Tuning an antibody Fv against an ABM domain protein

The target is an ABM domain-containing protein from the Terrabacteria group. Its site combines a helical surface with neighbouring strands and loops, and is rich in charges of both signs.

Target sequence: MYGTVARIRPKPGQEKAIVALQEEWSKTRKPKAKGAIAGYLYKLDKKPDEMVLVAVFQDKKTYMANADDPEQDRWYRRFRALLQADPVWEDGEVIAGG

Starting Fv: VH: QVQLQQSGAELVRPGTSVKISCKASGYSLEYFYIGWVKQRPGHGLEWIGDIDPGDGKTNYNEKFKGKATLTADTSSSTAYMQLSSLTSEDSAVYFCATRPFRSRYWGQGTTLTVSS VL: DIQMTQSSSSFSVSLGDRTTITCKASEDISIYLAWFQQKPGNAPRLLISGASNRQTGVPSRFSGSGSGKDYTLSITSLQTEDVATYYCQQMYTDALTFGGGTKLEIK

Computed backbone of the complex, before any changes:
Amino acid sequence: MYGTVARIRPKPGQEKAIVALQEEWSKTRKPKAKGAIAGYLYKLDKKPDEMVLVAVFQDKKTYMANADDPEQDRWYRRFRALLQADPVWEDGEVIAGG
Amino acid sequence: QVQLQQSGAELVRPGTSVKISCKASGYSLEYFYIGWVKQRPGHGLEWIGDIDPGDGKTNYNEKFKGKATLTADTSSSTAYMQLSSLTSEDSAVYFCATRPFRSRYWGQGTTLTVSS
Amino acid sequence: DIQMTQSSSSFSVSLGDRTTITCKASEDISIYLAWFQQKPGNAPRLLISGASNRQTGVPSRFSGSGSGKDYTLSITSLQTEDVATYYCQQMYTDALTFGGGTKLEIK
Repeated sequence: MYGTVARIRPKPGQEKAIVALQEEWSKTRKPKAKGAIAGYLYKLDKKPDEMVLVAVFQDKKTYMANADDPEQDRWYRRFRALLQADPVWEDGEVIAGG
Repeated sequence: QVQLQQSGAELVRPGTSVKISCKASGYSLEYFYIGWVKQRPGHGLEWIGDIDPGDGKTNYNEKFKGKATLTADTSSSTAYMQLSSLTSEDSAVYFCATRPFRSRYWGQGTTLTVSS
Repeated sequence: DIQMTQSSSSFSVSLGDRTTITCKASEDISIYLAWFQQKPGNAPRLLISGASNRQTGVPSRFSGSGSGKDYTLSITSLQTEDVATYYCQQMYTDALTFGGGTKLEIK
């Protein structure tokens, strides 16, 4: 499995909109995104103006295919419009889990 | 692969305007925010602003409002920066760069010389 | 705007040595700090994002660290191709700002 942990800074007052857009991704994009396994959005206790987005794919190939998909880019532009800074992406292999 | 090709060097007189182009190949421009950076000798790098070519929305460094105007034409896959009311302080190398989902690509730079 | 200060404008270092370059933000930028490498006549190259996330194709001898206001780029086992000017950039706001740069030179 392969994916990302991304730190994001939403615009003030946009928490509900970000949640809704993530839920839309899960309903409409995930069935078409080959290899998509899981996505999570964390609200950080110590930095309440930041969130963490976790995405997990079957492998690096399916992860990169989604990242290069024009439909994912269209979704991302809507997501980015709700942020006050570019995300910090940290991509990697899942080497253990439960 | 994405490549950003900028227009050639410009030699212009003070008080005029210039328009620098940045053409993307290998991927559609509409999927990238395009940023612009100024570099004067001995002054390092300054961010000018960026544009979303898909809807034309811009974000400027306050220092460059009124100096720089960013536009894009997705049909020609080209972003533009116009600099107005040129002075010797505008003599610099100007870079375009993507502000991408994952990857960052840079143009080769365009040298602008403003000379009396 | 957030000011980024690189206290040293240049270092002279020997090949194979370890060196560090520092960058200080005027306010807390969490981890929203990037490092760029620039060689004469070339565009800048992104090395590190998010203070510590090394980009694809960047040698493992480059590492970044820090949070809050204070950040460090470390280069171990310096190579000839590492001679360049290094810039930090805050990415905490869309009003991006760069540090003044630190030039590495060979002794």

All structures and binding outcomes here are computational estimates, with no measurement behind them. Numbering runs sequentially along each chain, and residues without a heavy-chain or light-chain label are the target's. Each mutant is compared with the parent sequence, the best design up to that point.

The first mutant pairs heavy-chain P100R, where the proline has no steady contact, with light-chain M91F, where the methionine rests on Asp86. Computed binding goes up sharply. The arginine forms a salt bridge with Asp73 and hydrogen bonds to the Asp68 backbone, while the phenylalanine covers Asp86 and Val88. Charge pairing and broader packing may both contribute, and both changes are kept.

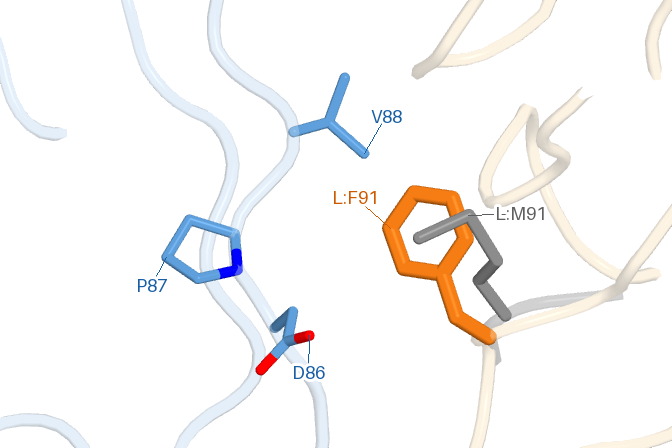
Light-chain M91F beside Asp86 and Val88, with the old side chain gray, the new one orange and target residues blue. Each close-up shows one of several predicted models, with close polar atoms joined by dashes; the text counts only contacts that most of the models share.

Next come heavy-chain Y33F/I34V and light-chain Y32F. The heavy-chain tyrosine touches Arg80, the isoleucine has no steady contact, and the light-chain tyrosine lies against Arg7, Arg9, Ala85 and Val88. The result is a predicted gain, and all three carry forward. Both rings keep their partners, so their hydroxyls look dispensable. Nearby, light-chain Ser30 now hydrogen bonds to Glu50 and light-chain Ile31 reaches Arg7.

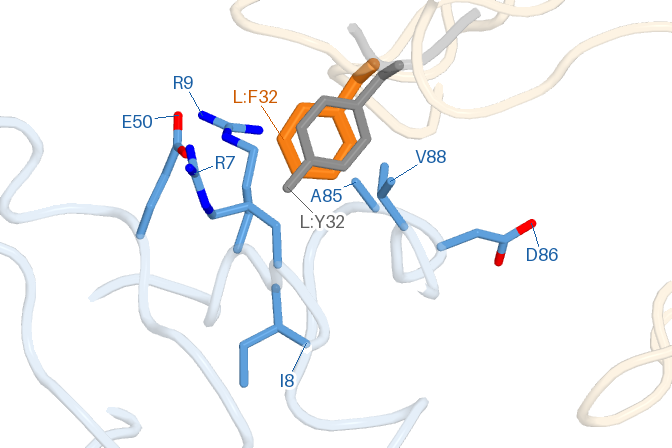
Light-chain Y32F among Arg7, Arg9, Ala85 and Val88.

Heavy-chain R100Y replaces the arginine holding Asp68 and Asp73, while light-chain F32Y alters the ring against Arg7 and Arg9. This mutant is predicted to bind worse. The heavy-chain tyrosine hydrogen bonds to Asp73 but cannot pair with its charge, a plausible cost. The light-chain tyrosine leaves Arg7 and bonds to Glu50, which loses its bond to light-chain Ser30.

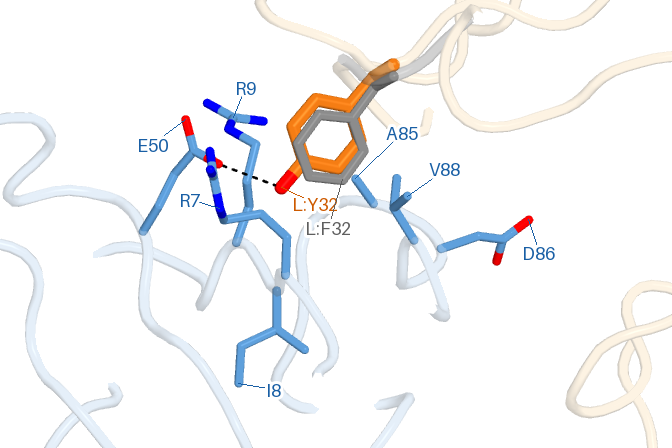
Light-chain F32Y with Arg7, Arg9 and Glu50.

Heavy-chain F32W/D55G changes residues with little or no target contact, and light-chain F91M/Y92R replaces the ring on Asp86 and Val88 and the tyrosine bonded to Arg9. Computed binding goes down. The methionine only grazes the target, and the arginine gains a salt bridge to Asp49 but sits against Arg9. Thinner packing and charge repulsion are both likely costs.

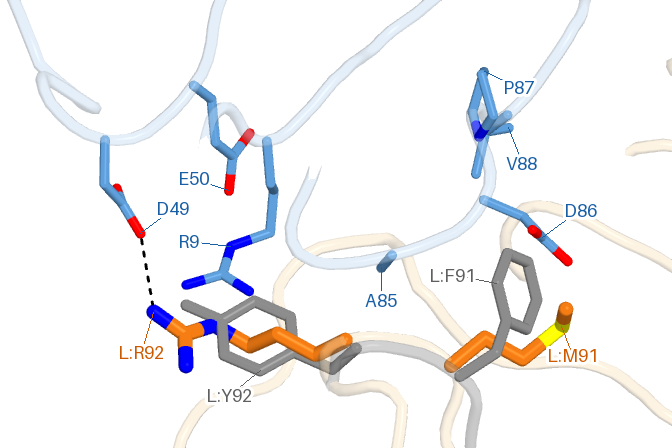
Light-chain F91M/Y92R near Arg9, Asp49, Asp86 and Val88.

In heavy-chain D52P/G54S with light-chain G50V/T93L, the outgoing aspartate pairs with Arg77, while the other three residues only brush the target. The predicted loss is large, and no reliable binding arrangement emerges. Losing the salt bridge or distorting a loop with proline could be responsible, but there are no contacts to check this against.

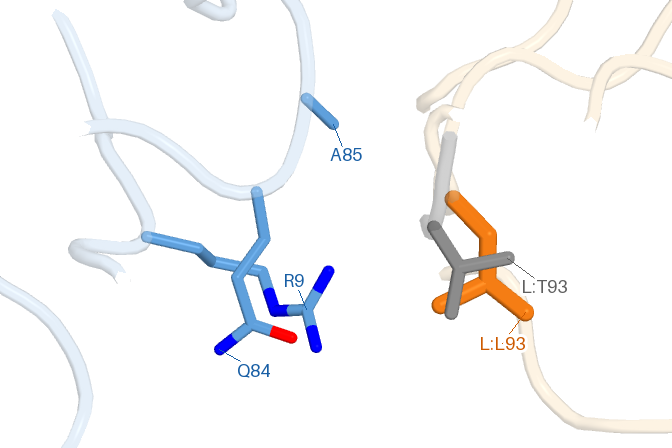
Light-chain T93L beside Arg9, Gln84 and Ala85.

Heavy-chain S28D/F101Y/R104K alters a serine with no steady contact, a ring nestled among Ala67, Gln72, Tyr76 and Trp89, and an arginine paired with Asp86. Computed binding is about level, so the parent sequence stays. Tyrosine and lysine reproduce the old contacts, suggesting that these positions tolerate similar side chains.

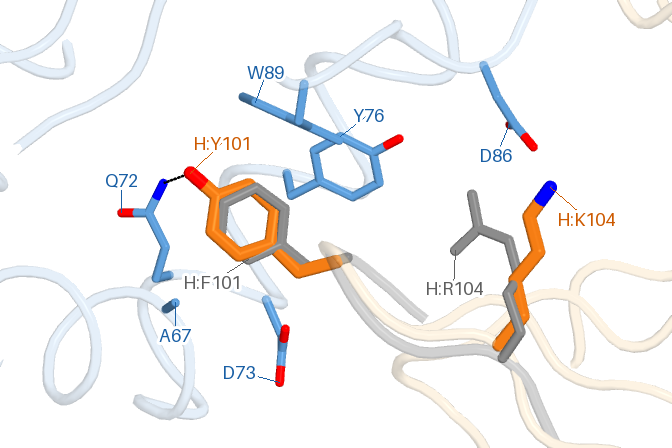
Heavy-chain F101Y/R104K with Tyr76, Asp86 and Trp89.

Heavy-chain Y31S/R102Y replaces a tyrosine spanning Pro70, Asp73 and Arg74, and an arginine that bonds to Tyr63, leans on Trp89 and pairs with Asp91. It is predicted to weaken binding. The serine scarcely reaches the target, and the new tyrosine keeps only Trp89. Either the lost helix coverage or the lost polar contacts could account for this.

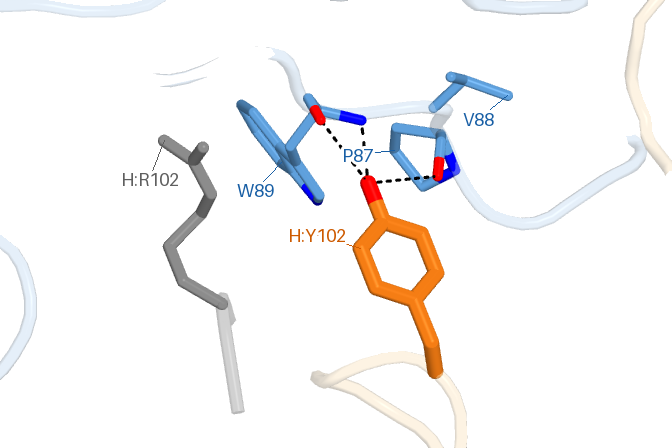
Heavy-chain R102Y near Pro87, Val88 and Trp89, with the old binder laid onto the new pose.

Heavy-chain Y31F/F101Y removes the hydroxyl bonded to Arg74 and adds one to the ring beside Gln72, while light-chain I31V shortens a residue touching Arg7 and Val88. Predicted binding hardly moves, and nothing is kept. The Arg74 bond and Arg7 packing disappear, but the new tyrosine bonds to Gln72 and light-chain Ser30 to Arg7, so small effects may cancel.

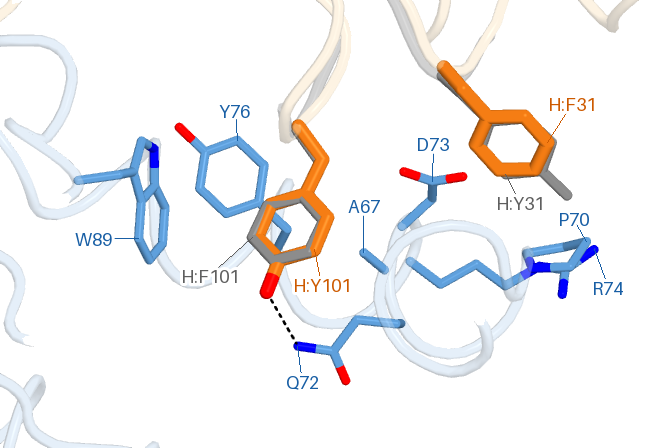
Heavy-chain Y31F/F101Y with Pro70, Gln72, Arg74 and Trp89.

Heavy-chain Y27K/G54A/F101M/R102F changes, respectively, a hydrogen bond partner of Asp73, a glycine grazing Arg77, the ring by Tyr76 and the partner of Asp91. Together they are predicted to destabilize the complex. Lysine pairs with Asp73 and alanine meets Arg77, but methionine gives up Ala67 and Gln72, and phenylalanine touches only Ala67. The losses in CDR-H3 probably outweigh the additions.

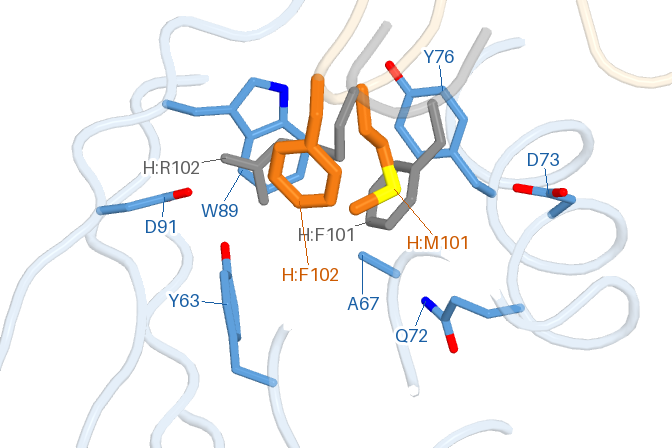
Heavy-chain F101M/R102F among Tyr63, Ala67, Trp89 and Asp91.

Light-chain I31F/F32V/F91W resizes three residues that all touch Val88 and between them cover Arg7, Arg9, Ala85 and Asp86. Computed binding falls steeply, leaving no trustworthy model of the contacts. All three replacements are hydrophobic, so a tentative reading is that shape matters on this patch.

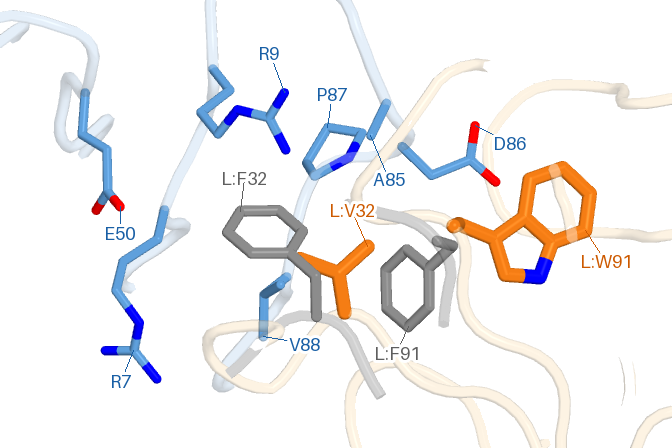
Light-chain F32V/F91W with Arg7, Arg9, Asp86 and Val88.

Light-chain S30N/I31Q replaces the serine bonded to Glu50 and the isoleucine on Arg7 and Val88. The prediction is essentially unchanged, and the parent sequence stands. Asparagine bonds to Arg7, Lys47 and Glu50, and glutamine to Arg7, while the isoleucine's packing and one bond from light-chain Tyr92 to Arg9 are lost. Extra hydrogen bonds may earn little where water competes for them.

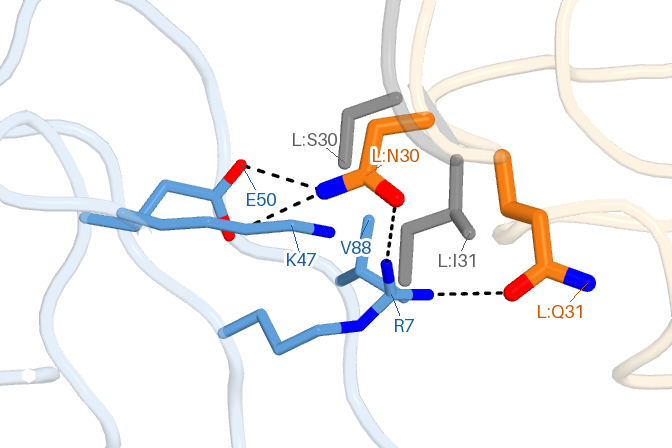
Light-chain S30N/I31Q beside Arg7, Lys47 and Glu50.

Heavy-chain F101Y/R102K/S103G changes the ring by Tyr76, the partner of Asp91 and a serine with no steady contact. With it comes light-chain N53I, at an asparagine skimming Val88, Trp89 and Glu90. This mutant is predicted to strengthen binding and becomes the parent sequence. Lysine retains Tyr63, Trp89 and Asp91 while adding packing against Tyr63 and Ala67, tyrosine adds a backbone hydrogen bond with Asp73, and isoleucine settles on Glu90. Glycine may help the loop adjust, but no single change can be credited.

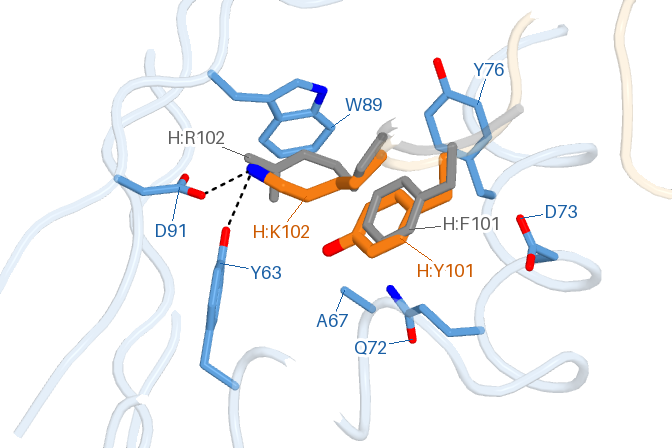
Heavy-chain F101Y/R102K among Tyr63, Ala67, Asp73, Trp89 and Asp91.

Heavy-chain G54D/R100Y replaces the glycine near Arg77 and the arginine now paired with both Asp68 and Asp73, alongside light-chain F32Y at the ring on Arg7 and Arg9. A predicted loss follows. The aspartate gains a salt bridge to Arg77, but heavy-chain Tyr100 makes only glancing contact, and light-chain Tyr32 trades Arg7 for Glu50. The new charge pair apparently cannot make up the difference.

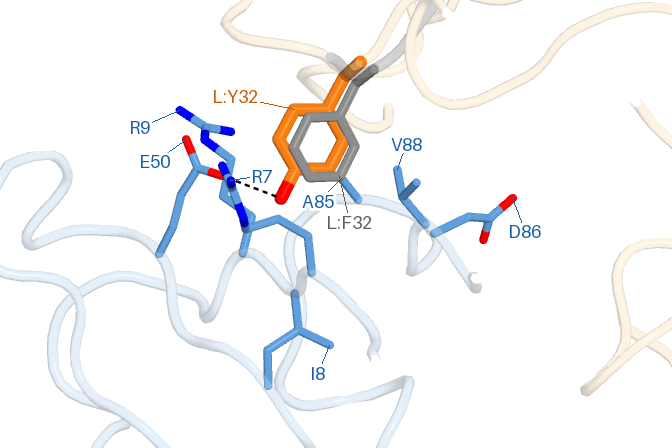
Light-chain F32Y near Arg7, Glu50 and Val88.

Heavy-chain Y31F, at the tyrosine on Pro70, Asp73 and Arg74, is joined by light-chain I31V/F32Y, both at residues touching Arg7 and Val88. Computed binding goes down. The phenylalanine loses Pro70 and the Arg74 hydrogen bond, and the valine has no steady contact. Those two changes were tolerated in an earlier mutant, which casts suspicion on light-chain Tyr32, although its unchanged contacts offer no explanation.

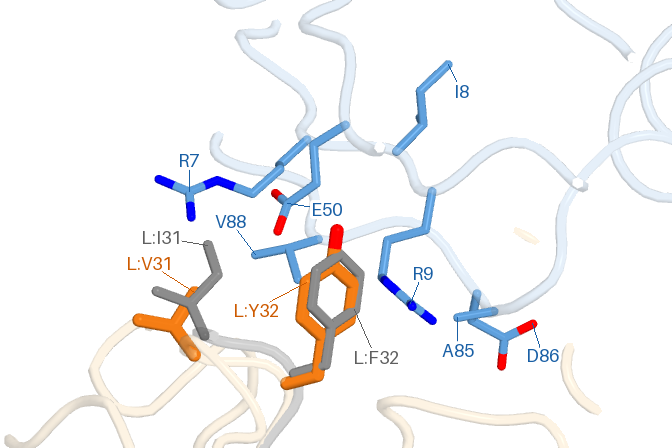
Light-chain I31V/F32Y with Arg7, Arg9 and Val88.

Heavy-chain Y27I replaces a tyrosine bonded to Asp73, and light-chain F32Y again modifies the ring over Arg7, Arg9, Ala85 and Val88. The pair is predicted to bind worse. The isoleucine loses hold of the target, while the new tyrosine keeps its packing and adds a bond to Glu50. Losing Asp73 is the visible cost, though either change may contribute.

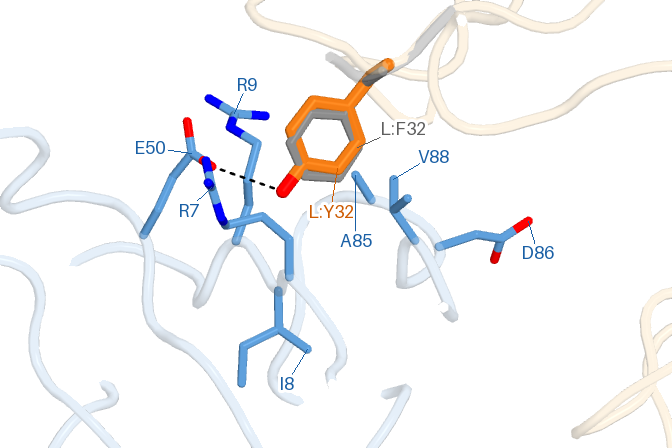
Light-chain F32Y beside Arg9, Glu50 and Ala85.

Heavy-chain F33L/R99H replaces the ring against Tyr76, Arg77 and Arg80 and an arginine paired with Asp86, while light-chain I31L alters the contact with Arg7 and Val88. This is predicted to destabilize the complex greatly. Heavy-chain Leu33 keeps only Arg80, histidine offers Asp86 just a hydrogen bond, and light-chain Leu31 hardly reaches Val88. Heavy-chain Tyr27 also loses Asp73, suggesting that the interface loosens in several places.

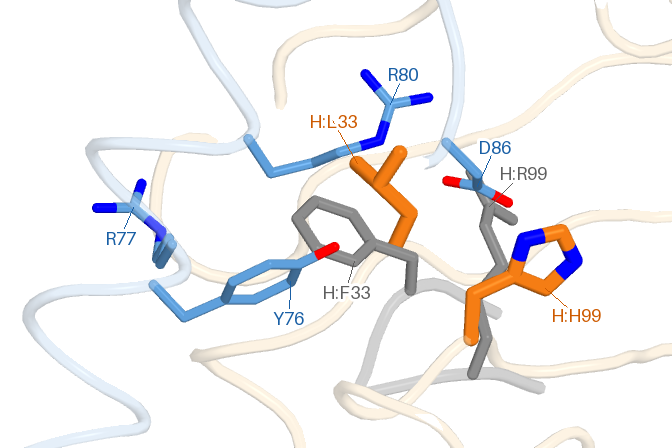
Heavy-chain F33L/R99H with Tyr76, Arg77, Arg80 and Asp86.

The best design overall carries heavy-chain Y33F/I34V/P100R/F101Y/R102K/S103G and light-chain Y32F/N53I/M91F. It is predicted to bind far better than the starting Fv, with a confidently modelled interface.

Final Fv: VH: QVQLQQSGAELVRPGTSVKISCKASGYSLEYFFVGWVKQRPGHGLEWIGDIDPGDGKTNYNEKFKGKATLTADTSSSTAYMQLSSLTSEDSAVYFCATRRYKGRYWGQGTTLTVSS VL: DIQMTQSSSSFSVSLGDRTTITCKASEDISIFLAWFQQKPGNAPRLLISGASIRQTGVPSRFSGSGSGKDYTLSITSLQTEDVATYYCQQFYTDALTFGGGTKLEIK

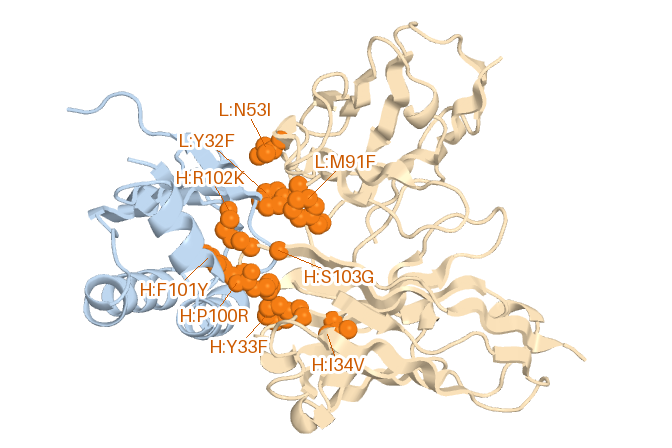
The final complex, with the target pale blue, the binder pale orange and side chains that differ from the start as orange spheres.

The predictions favor a positively charged CDR-H3 facing the target's aspartates: heavy-chain Arg100 for Asp68 and Asp73, heavy-chain Arg99 and a basic residue at heavy-chain 104 for Asp86, and lysine or arginine at heavy-chain 102 for Asp91. They favor phenylalanine or tyrosine at heavy-chain 101 against Tyr76 and Trp89, and aromatics at heavy-chain 27, 31 and 33 along the helix. Heavy-chain Asp52 and light-chain Asp94 answer Arg77 and Arg80. Over Arg7, Arg9 and Val88, the preferred set is light-chain Phe32, light-chain Phe91 and light-chain Tyr92.

Because changes always came in groups, these preferences are inferences. The predictions argue against swapping the CDR-H3 charges for aromatics, shrinking the contact rings, or placing a positive charge against Arg9. Every mutant restoring light-chain Tyr32 also lost computed binding, even when it gained a hydrogen bond. Matched charges and well-fitted rings appear to count for more here than additional hydrogen bonds.